User: What is the starting design, and how does it sit on its target?
The target is the probable chemoreceptor glutamine deamidase CheD, from bacteria: MKKISVGIADLRIAQSPNVLISYGLGSCVGVALHDPFEKIGGLAHVMLPTASGIRTGDPLKYADSAIEMIVVRMVDAGCARGALLAKMAGGADMFLCSASDVRPKIGERNVEAVRAKLKELRIPLVAEDVGGNYGRTVELETATGVFTVRSVRLGSKRL
The starting design is a 74-residue minibinder: MEKLYRKMAKHLSGQDAKDFRVLFDKYANGDKMSKGQARLFIALLKKVARKTDDPEVAVGFHEAHRVTTDKFLN

Predicted complex (target, then binder):
Amino acid sequence: MKKISVGIADLRIAQSPNVLISYGLGSCVGVALHDPFEKIGGLAHVMLPTASGIRTGDPLKYADSAIEMIVVRMVDAGCARGALLAKMAGGADMFLCSASDVRPKIGERNVEAVRAKLKELRIPLVAEDVGGNYGRTVELETATGVFTVRSVRLGSKRL
Amino acid sequence: MEKLYRKMAKHLSGQDAKDFRVLFDKYANGDKMSKGQARLFIALLKKVARKTDDPEVAVGFHEAHRVTTDKFLN
Repeated sequence: MKKISVGIADLRIAQSPNVLISYGLGSCVGVALHDPFEKIGGLAHVMLPTASGIRTGDPLKYADSAIEMIVVRMVDAGCARGALLAKMAGGADMFLCSASDVRPKIGERNVEAVRAKLKELRIPLVAEDVGGNYGRTVELETATGVFTVRSVRLGSKRL
Repeated sequence: MEKLYRKMAKHLSGQDAKDFRVLFDKYANGDKMSKGQARLFIALLKKVARKTDDPEVAVGFHEAHRVTTDKFLN
């Protein structure tokens, strides 16, 4: 069993019995996908909501591109497209920003973009731990699909 | 459960469909399965999972796989 770290604007897939871990989820969102038949998991560390209409940067920092790529890689690794389930965590508001209180904050925008992309791809989002104002660390156990969310404030929660 | 069965079963034919009817009924009723029956049920669930993208069926796969594995293979 190895713990495989997933950095900001990156994604990794792994198979049982390995564990995917991502640290430092503030306004970023950790998106986990799992195939219980193949025991293959994927974890993406998403920074920004969508690449659509944006002409800059690494596509893996965006929710829509990262989710699309993680699905492609998992299917290429042998996963059954119709067996994938998703979980997510993060999307916190780490800063007080009063420039426009009517506009969604970046954490909320990230969460919404993940929901929209998963719905577009017809992948059920079955658990989440989002929002708040604190950082999170996440772990995906590829053997089980359990998605553990840790924070200093709230301790450990299994999704 | 019969709705979920029909959504899954339409992707199977021949002997696979016959086996799936029996094994899905055992799953739905909580009846016992041998280890061989449990493995066959999971194999049939995998065949269905490769032929559909229905989100309700995807959730059903995870639950059926988890229950069958926990009860009869662990």

Model: The binder's third and fourth helices close around the target's Phe37 and Ala83. Its Lys46 and Arg50 pair with target Glu38, while the connecting loop and the start of the fourth helix reach target Arg122 and Pro124. All structures and binding changes here are computed, not measured. This design is our first reference, and each variant builds on the reference of the moment.

User: Binder Ile42 rests on target Phe37. Does leucine in place of Ile42 cost any binding?

Model: No, predicted binding holds, and the reference stays. Leucine only grazes Phe37, while binder His65 gains a hydrogen bond to the backbone of target Pro36. The two changes may offset each other.

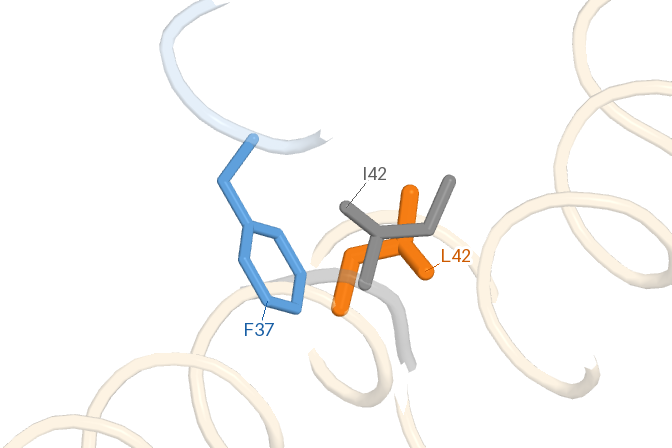
Leucine in place of Ile42 beside target Phe37, with the old side chain gray, the new one orange and target residues blue. Only one of the repeated predictions is pictured each time, with dashes for its possible hydrogen bonds; the text follows the consensus of the predictions, so the two can differ.

User: Binder Phe61 lies against target Phe37, Gly82 and Ala83. Would tyrosine in place of Phe61 improve on the reference?

Model: No, it is a predicted setback, with no dependable placement on the target. The added hydroxyl may be hard to accommodate in this snug, largely nonpolar spot.

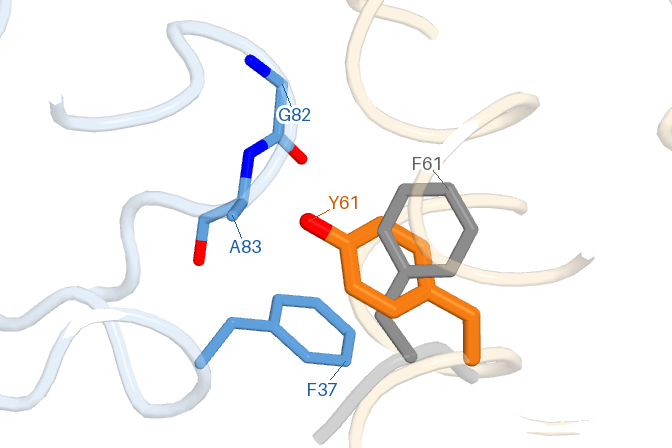
Tyrosine in place of Phe61, with target Phe37, Gly82 and Ala83.

User: Binder Val59 touches target Pro124. Could phenylalanine in place of Val59 boost binding?

Model: No, it likely reduces binding, and the modelled arrangement becomes uncertain. The ring is perhaps too bulky for the space valine fills.

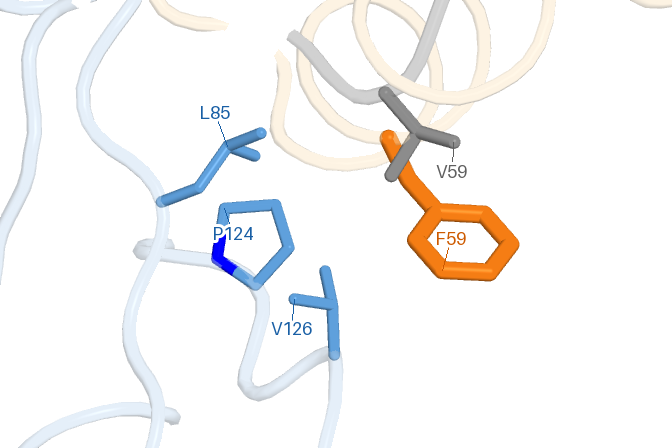
Phenylalanine in place of Val59, near target Leu85, Pro124 and Val126.

User: Binder Ala49 nestles against target Phe37 and Ala83, and their backbones link Ala49 to target Gly82 by a hydrogen bond. Is there a cost to lysine in place of Ala49?

Model: Yes, predicted binding drops, and no clear docking emerges. Backbones this close probably leave little room for a long, charged side chain.

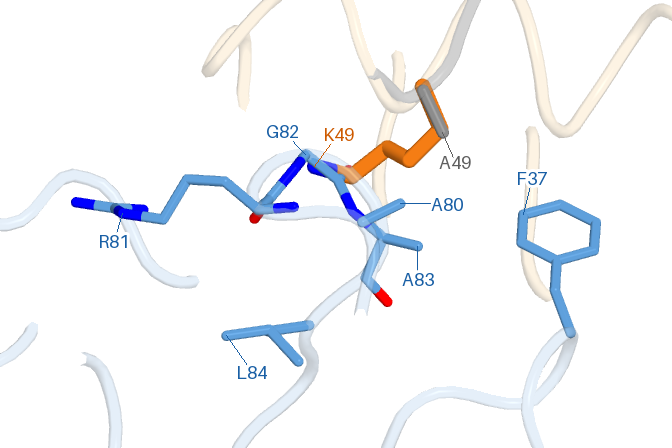
Lysine in place of Ala49, overlaid on the earlier pose near target Phe37, Gly82 and Ala83.

User: Binder Pro55 touches target Arg122 and Pro124, and binder His65 touches target Pro36 and Phe37. Would histidine in place of Ala49, tryptophan in place of Pro55 and arginine in place of His65 make an improvement?

Model: No, the prediction is worse, and the binder's position is unresolved. All three swaps add bulk, so crowding is plausible, but none can be blamed individually.

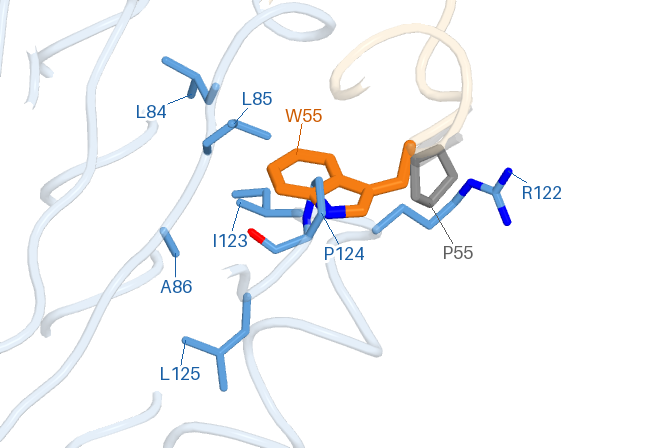
Tryptophan in place of Pro55, overlaid on the earlier pose near target Arg122 and Pro124.

User: Could threonine in place of Ala49, against target Phe37 and Ala83, strengthen binding?

Model: No, binding is expected to weaken, with no trustworthy fit. Even a small branched side chain seems too much here, and threonine also suits helices less well than alanine.

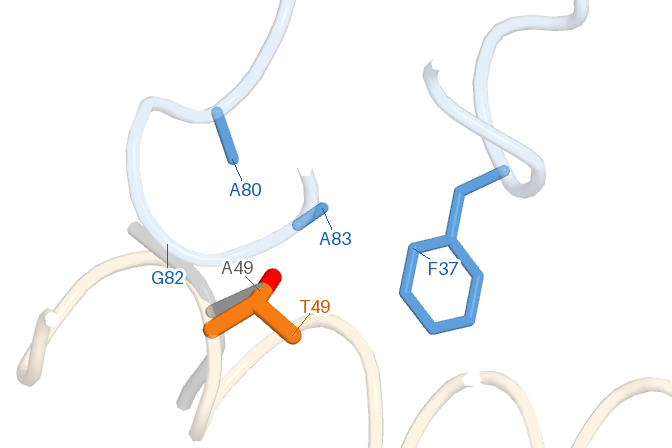
Threonine in place of Ala49, with target Phe37, Ala80, Gly82 and Ala83.

User: Binder Arg50 forms a salt bridge with target Glu38, hydrogen-bonds to the Gly78 backbone and rests on Ala80. Do we lose anything with lysine in place of Arg50?

Model: No, predicted binding gains greatly, and this becomes the reference. Lysine keeps only the Ala80 contact. Binder Thr52 gains a backbone hydrogen bond with target Gly82, and binder Val59 shifts from target Pro124 to Leu85. The binder may settle differently, though the contacts do not readily explain so large a gain.

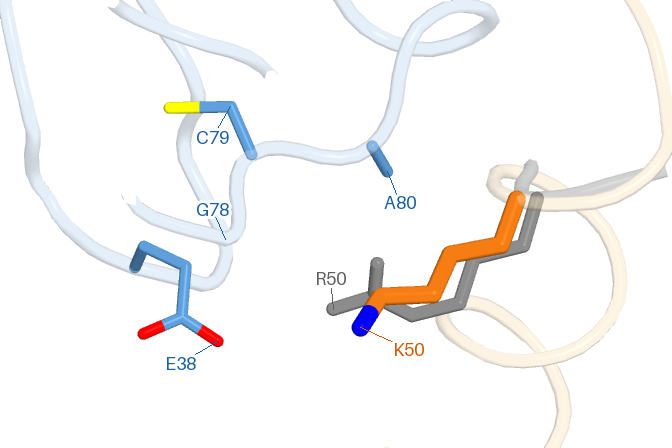
Lysine in place of Arg50, with target Glu38, Gly78 and Ala80.

User: Binder Gln37 and Ala64 make no lasting target contact, while Phe61 meets target Phe37, Gly82 and Ala83. Would glutamate in place of Gln37, leucine in place of Phe61 and methionine in place of Ala64 beat the reference?

Model: Yes, it is a predicted improvement, and all three carry forward. Leu61 touches only target Phe37, and the other two still make no lasting contact. Binder Ala49 gains packing on target Phe37 and Ala83, and Thr52 trades its hydrogen bond for packing on target Gly82. Binder Lys50 loosens from target Ala80, and binder Asp53 loses its salt bridge to target Arg122. The smaller leucine might let Ala49 sit closer, but no swap is isolated.

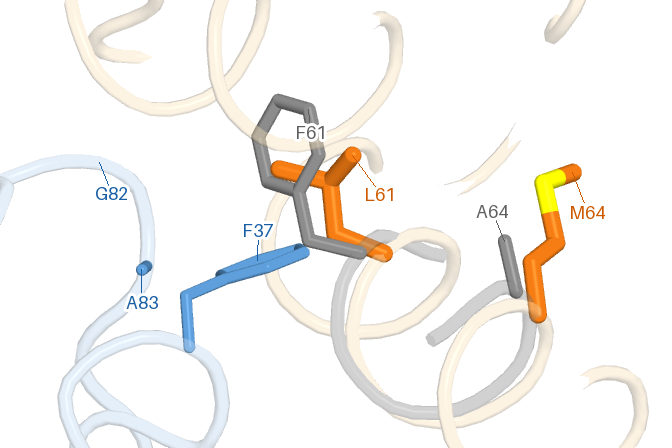
Leucine in place of Phe61 and methionine in place of Ala64, near target Phe37, Gly82 and Ala83.

User: Could aspartate in place of Leu61, which leans on target Phe37, boost binding?

Model: No, predicted binding falls sharply, and the docking is unreliable. Burying a charge against an aromatic ring is probably costly. Together with the tyrosine result, this suggests a wholly nonpolar side chain belongs here.

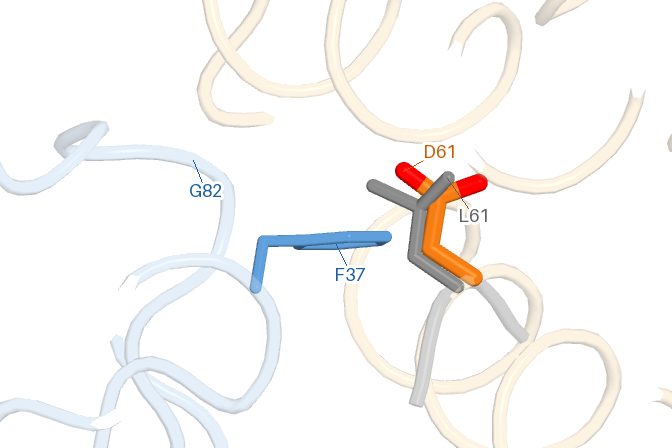
Aspartate in place of Leu61, with target Phe37 and Gly82.

User: Binder His65 covers target Pro36 and Phe37. Does glutamine in place of His65 cost anything?

Model: Yes, a great deal of predicted binding is lost. Glutamine keeps Phe37 but loses Pro36, suggesting that histidine's flat ring spans the pair better than a flexible amide.

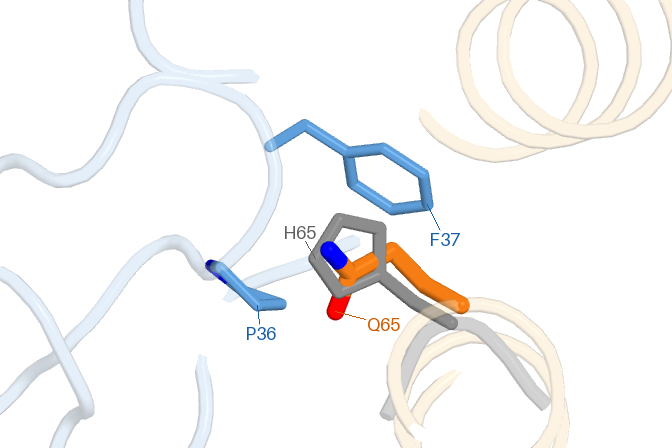
Glutamine in place of His65, with target Pro36 and Phe37.

User: Binder Ala58 sits against target Pro124. Would leucine in place of Ala58 be an improvement?

Model: No, it is a large predicted setback, leaving no convincing binding mode. Leucine likely pushes apart surfaces that alanine lets meet.

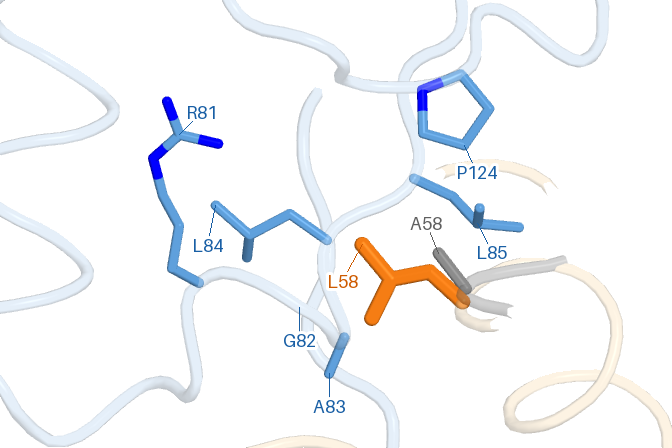
Leucine in place of Ala58, overlaid on the earlier pose near target Ala83, Leu85 and Pro124.

User: Binder His62 touches target Pro36 and Leu85 and hydrogen-bonds to the Ala83 backbone. Could tyrosine in place of Ala58, asparagine in place of His62 and methionine in place of His65 tighten binding?

Model: No, expected binding is far weaker, and the placement is doubtful. Other swaps at 58 and 65 each hurt alone, so this says little about His62 itself.

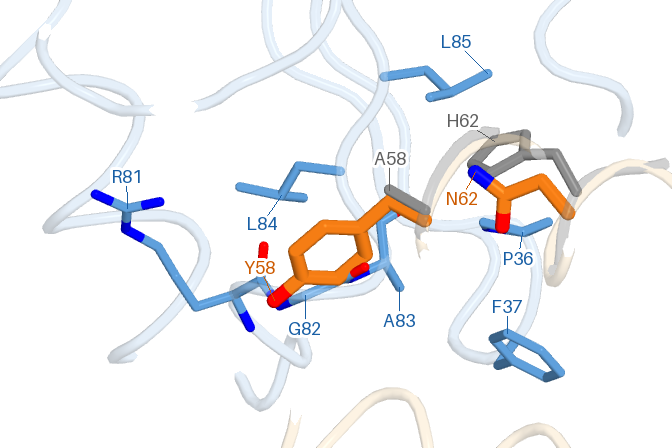
Asparagine in place of His62 and tyrosine in place of Ala58, overlaid on the earlier pose near target Pro36, Ala83 and Leu85.

User: Binder Lys46 lies along target Phe37 and pairs with Glu38. Is there a price for methionine in place of Lys46?

Model: Yes, predicted binding declines. Methionine preserves the Phe37 packing but cannot form the salt bridge, so the charge appears to matter.

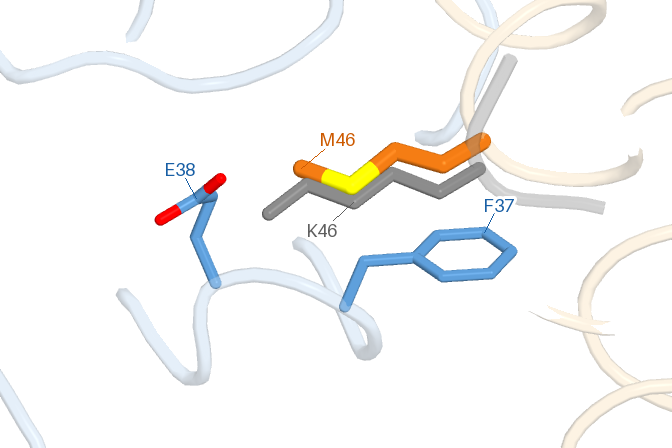
Methionine in place of Lys46, with target Phe37 and Glu38.

User: Binder Lys50 just brushes target Ala80. Would arginine in place of Lys46, tryptophan in place of Ala49 and aspartate in place of Lys50 improve things?

Model: No, the prediction is much worse, with no settled arrangement. Tryptophan probably crowds the tight site at 49, and aspartate may repel target Glu38, but their effects cannot be separated from arginine's.

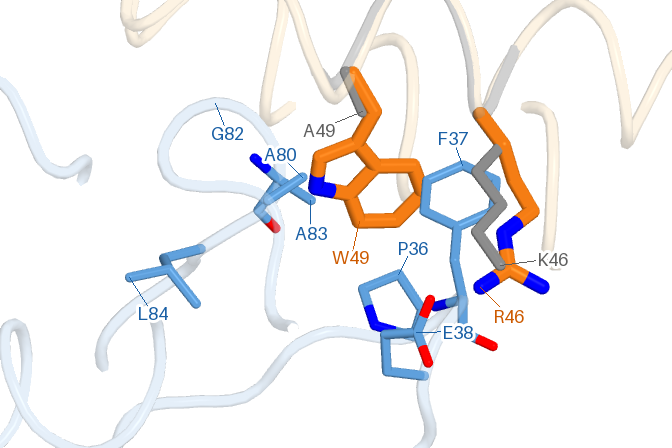
Tryptophan in place of Ala49 and arginine in place of Lys46, overlaid on the earlier pose near target Phe37, Glu38 and Ala83.

User: Could tyrosine in place of Ala49, next to target Phe37 and Ala83, raise affinity?

Model: No, predicted affinity drops steeply, and no credible fit appears. Every replacement tried here is larger than alanine, which points to a lack of space.

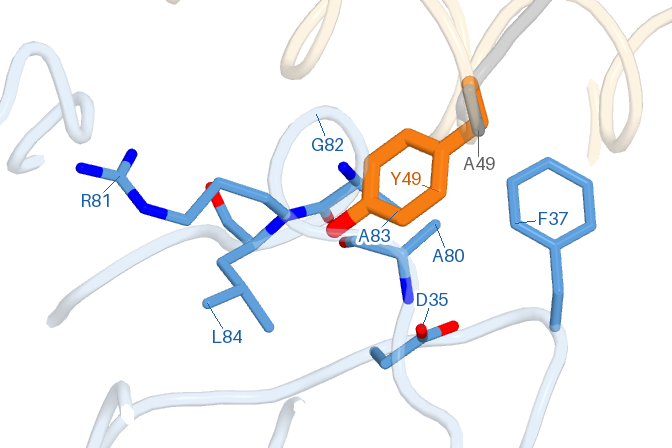
Tyrosine in place of Ala49, overlaid on the earlier pose near target Phe37, Gly82 and Ala83.

User: Does arginine in place of Lys50, with its light touch on target Ala80, cost any binding?

Model: No, predicted binding improves, and this becomes the reference. Arginine restores the salt bridge to target Glu38, the hydrogen bond to the Gly78 backbone and the Ala80 packing. Those contacts were also present when lysine did better, so the preference apparently depends on the swaps since made at binder positions 37, 61 and 64.

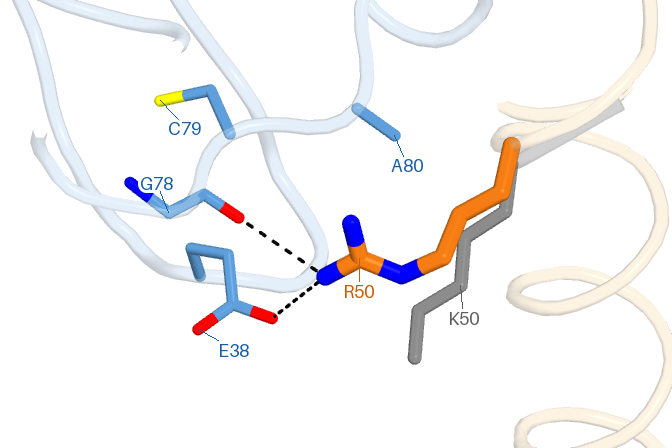
Arginine in place of Lys50, with target Glu38, Gly78 and Ala80.

User: Binder Gln15 and Asp70 have no persistent target contact, and Ile42 rests on target Phe37. Would glutamate in place of Gln15, leucine in place of Ile42 and asparagine in place of Asp70 be an upgrade?

Model: No, the predicted change is lateral, and the reference stays. Positions 15 and 70 remain uninvolved. As before, leucine only skims Phe37, and binder His65 gains a hydrogen bond to the target's Pro36 backbone.

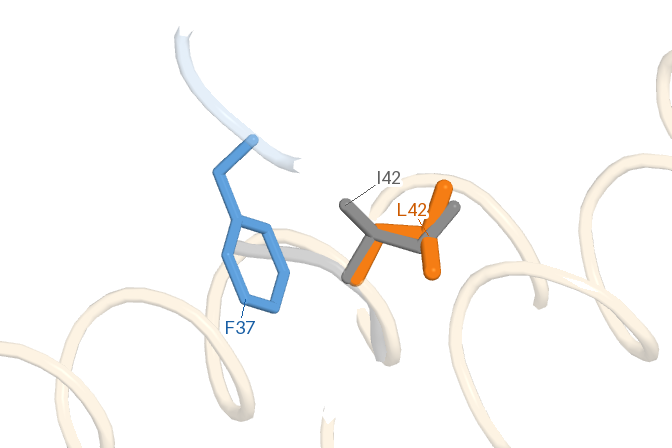
Leucine in place of Ile42, with target Phe37.

User: Which design comes out best overall?

Model: The current reference, with glutamate in place of Gln37, leucine in place of Phe61 and methionine in place of Ala64. Its interface is confidently modelled, and its predicted binding is far better than the start's.
Its sequence is: MEKLYRKMAKHLSGQDAKDFRVLFDKYANGDKMSKGEARLFIALLKKVARKTDDPEVAVGLHEMHRVTTDKFLN

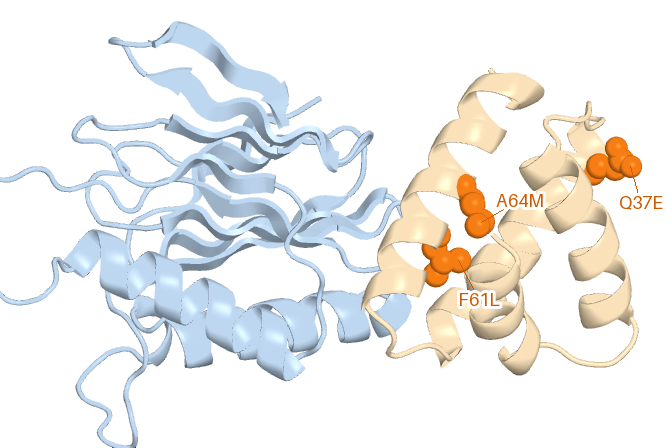
The whole final complex, with the target pale blue, the binder pale orange and side chains that differ from the start as orange spheres.

User: What does this target want from a binder?

Model: The predictions favor a close-fitting wrap around target Phe37, formed by binder Ile42, Leu45, Lys46, Ala49, Leu61 and His65. Position 42 accepts leucine too, and 61 prefers a nonpolar side chain to tyrosine or aspartate. Histidine at 65 bridges target Pro36 and Phe37, while His62 covers Pro36 and Leu85, though it is never tested alone.

They also favor alanine at 49 and 58 and a compact valine at 59, where the binder approaches target Ala83 and Pro124. Near target Glu38, they favor lysine at 46 and a positive side chain at 50, with arginine preferred in the final setting. What they disfavor is extra bulk at the tight sites, buried polar groups at 61, and giving up either the ring at 65 or the charge at 46.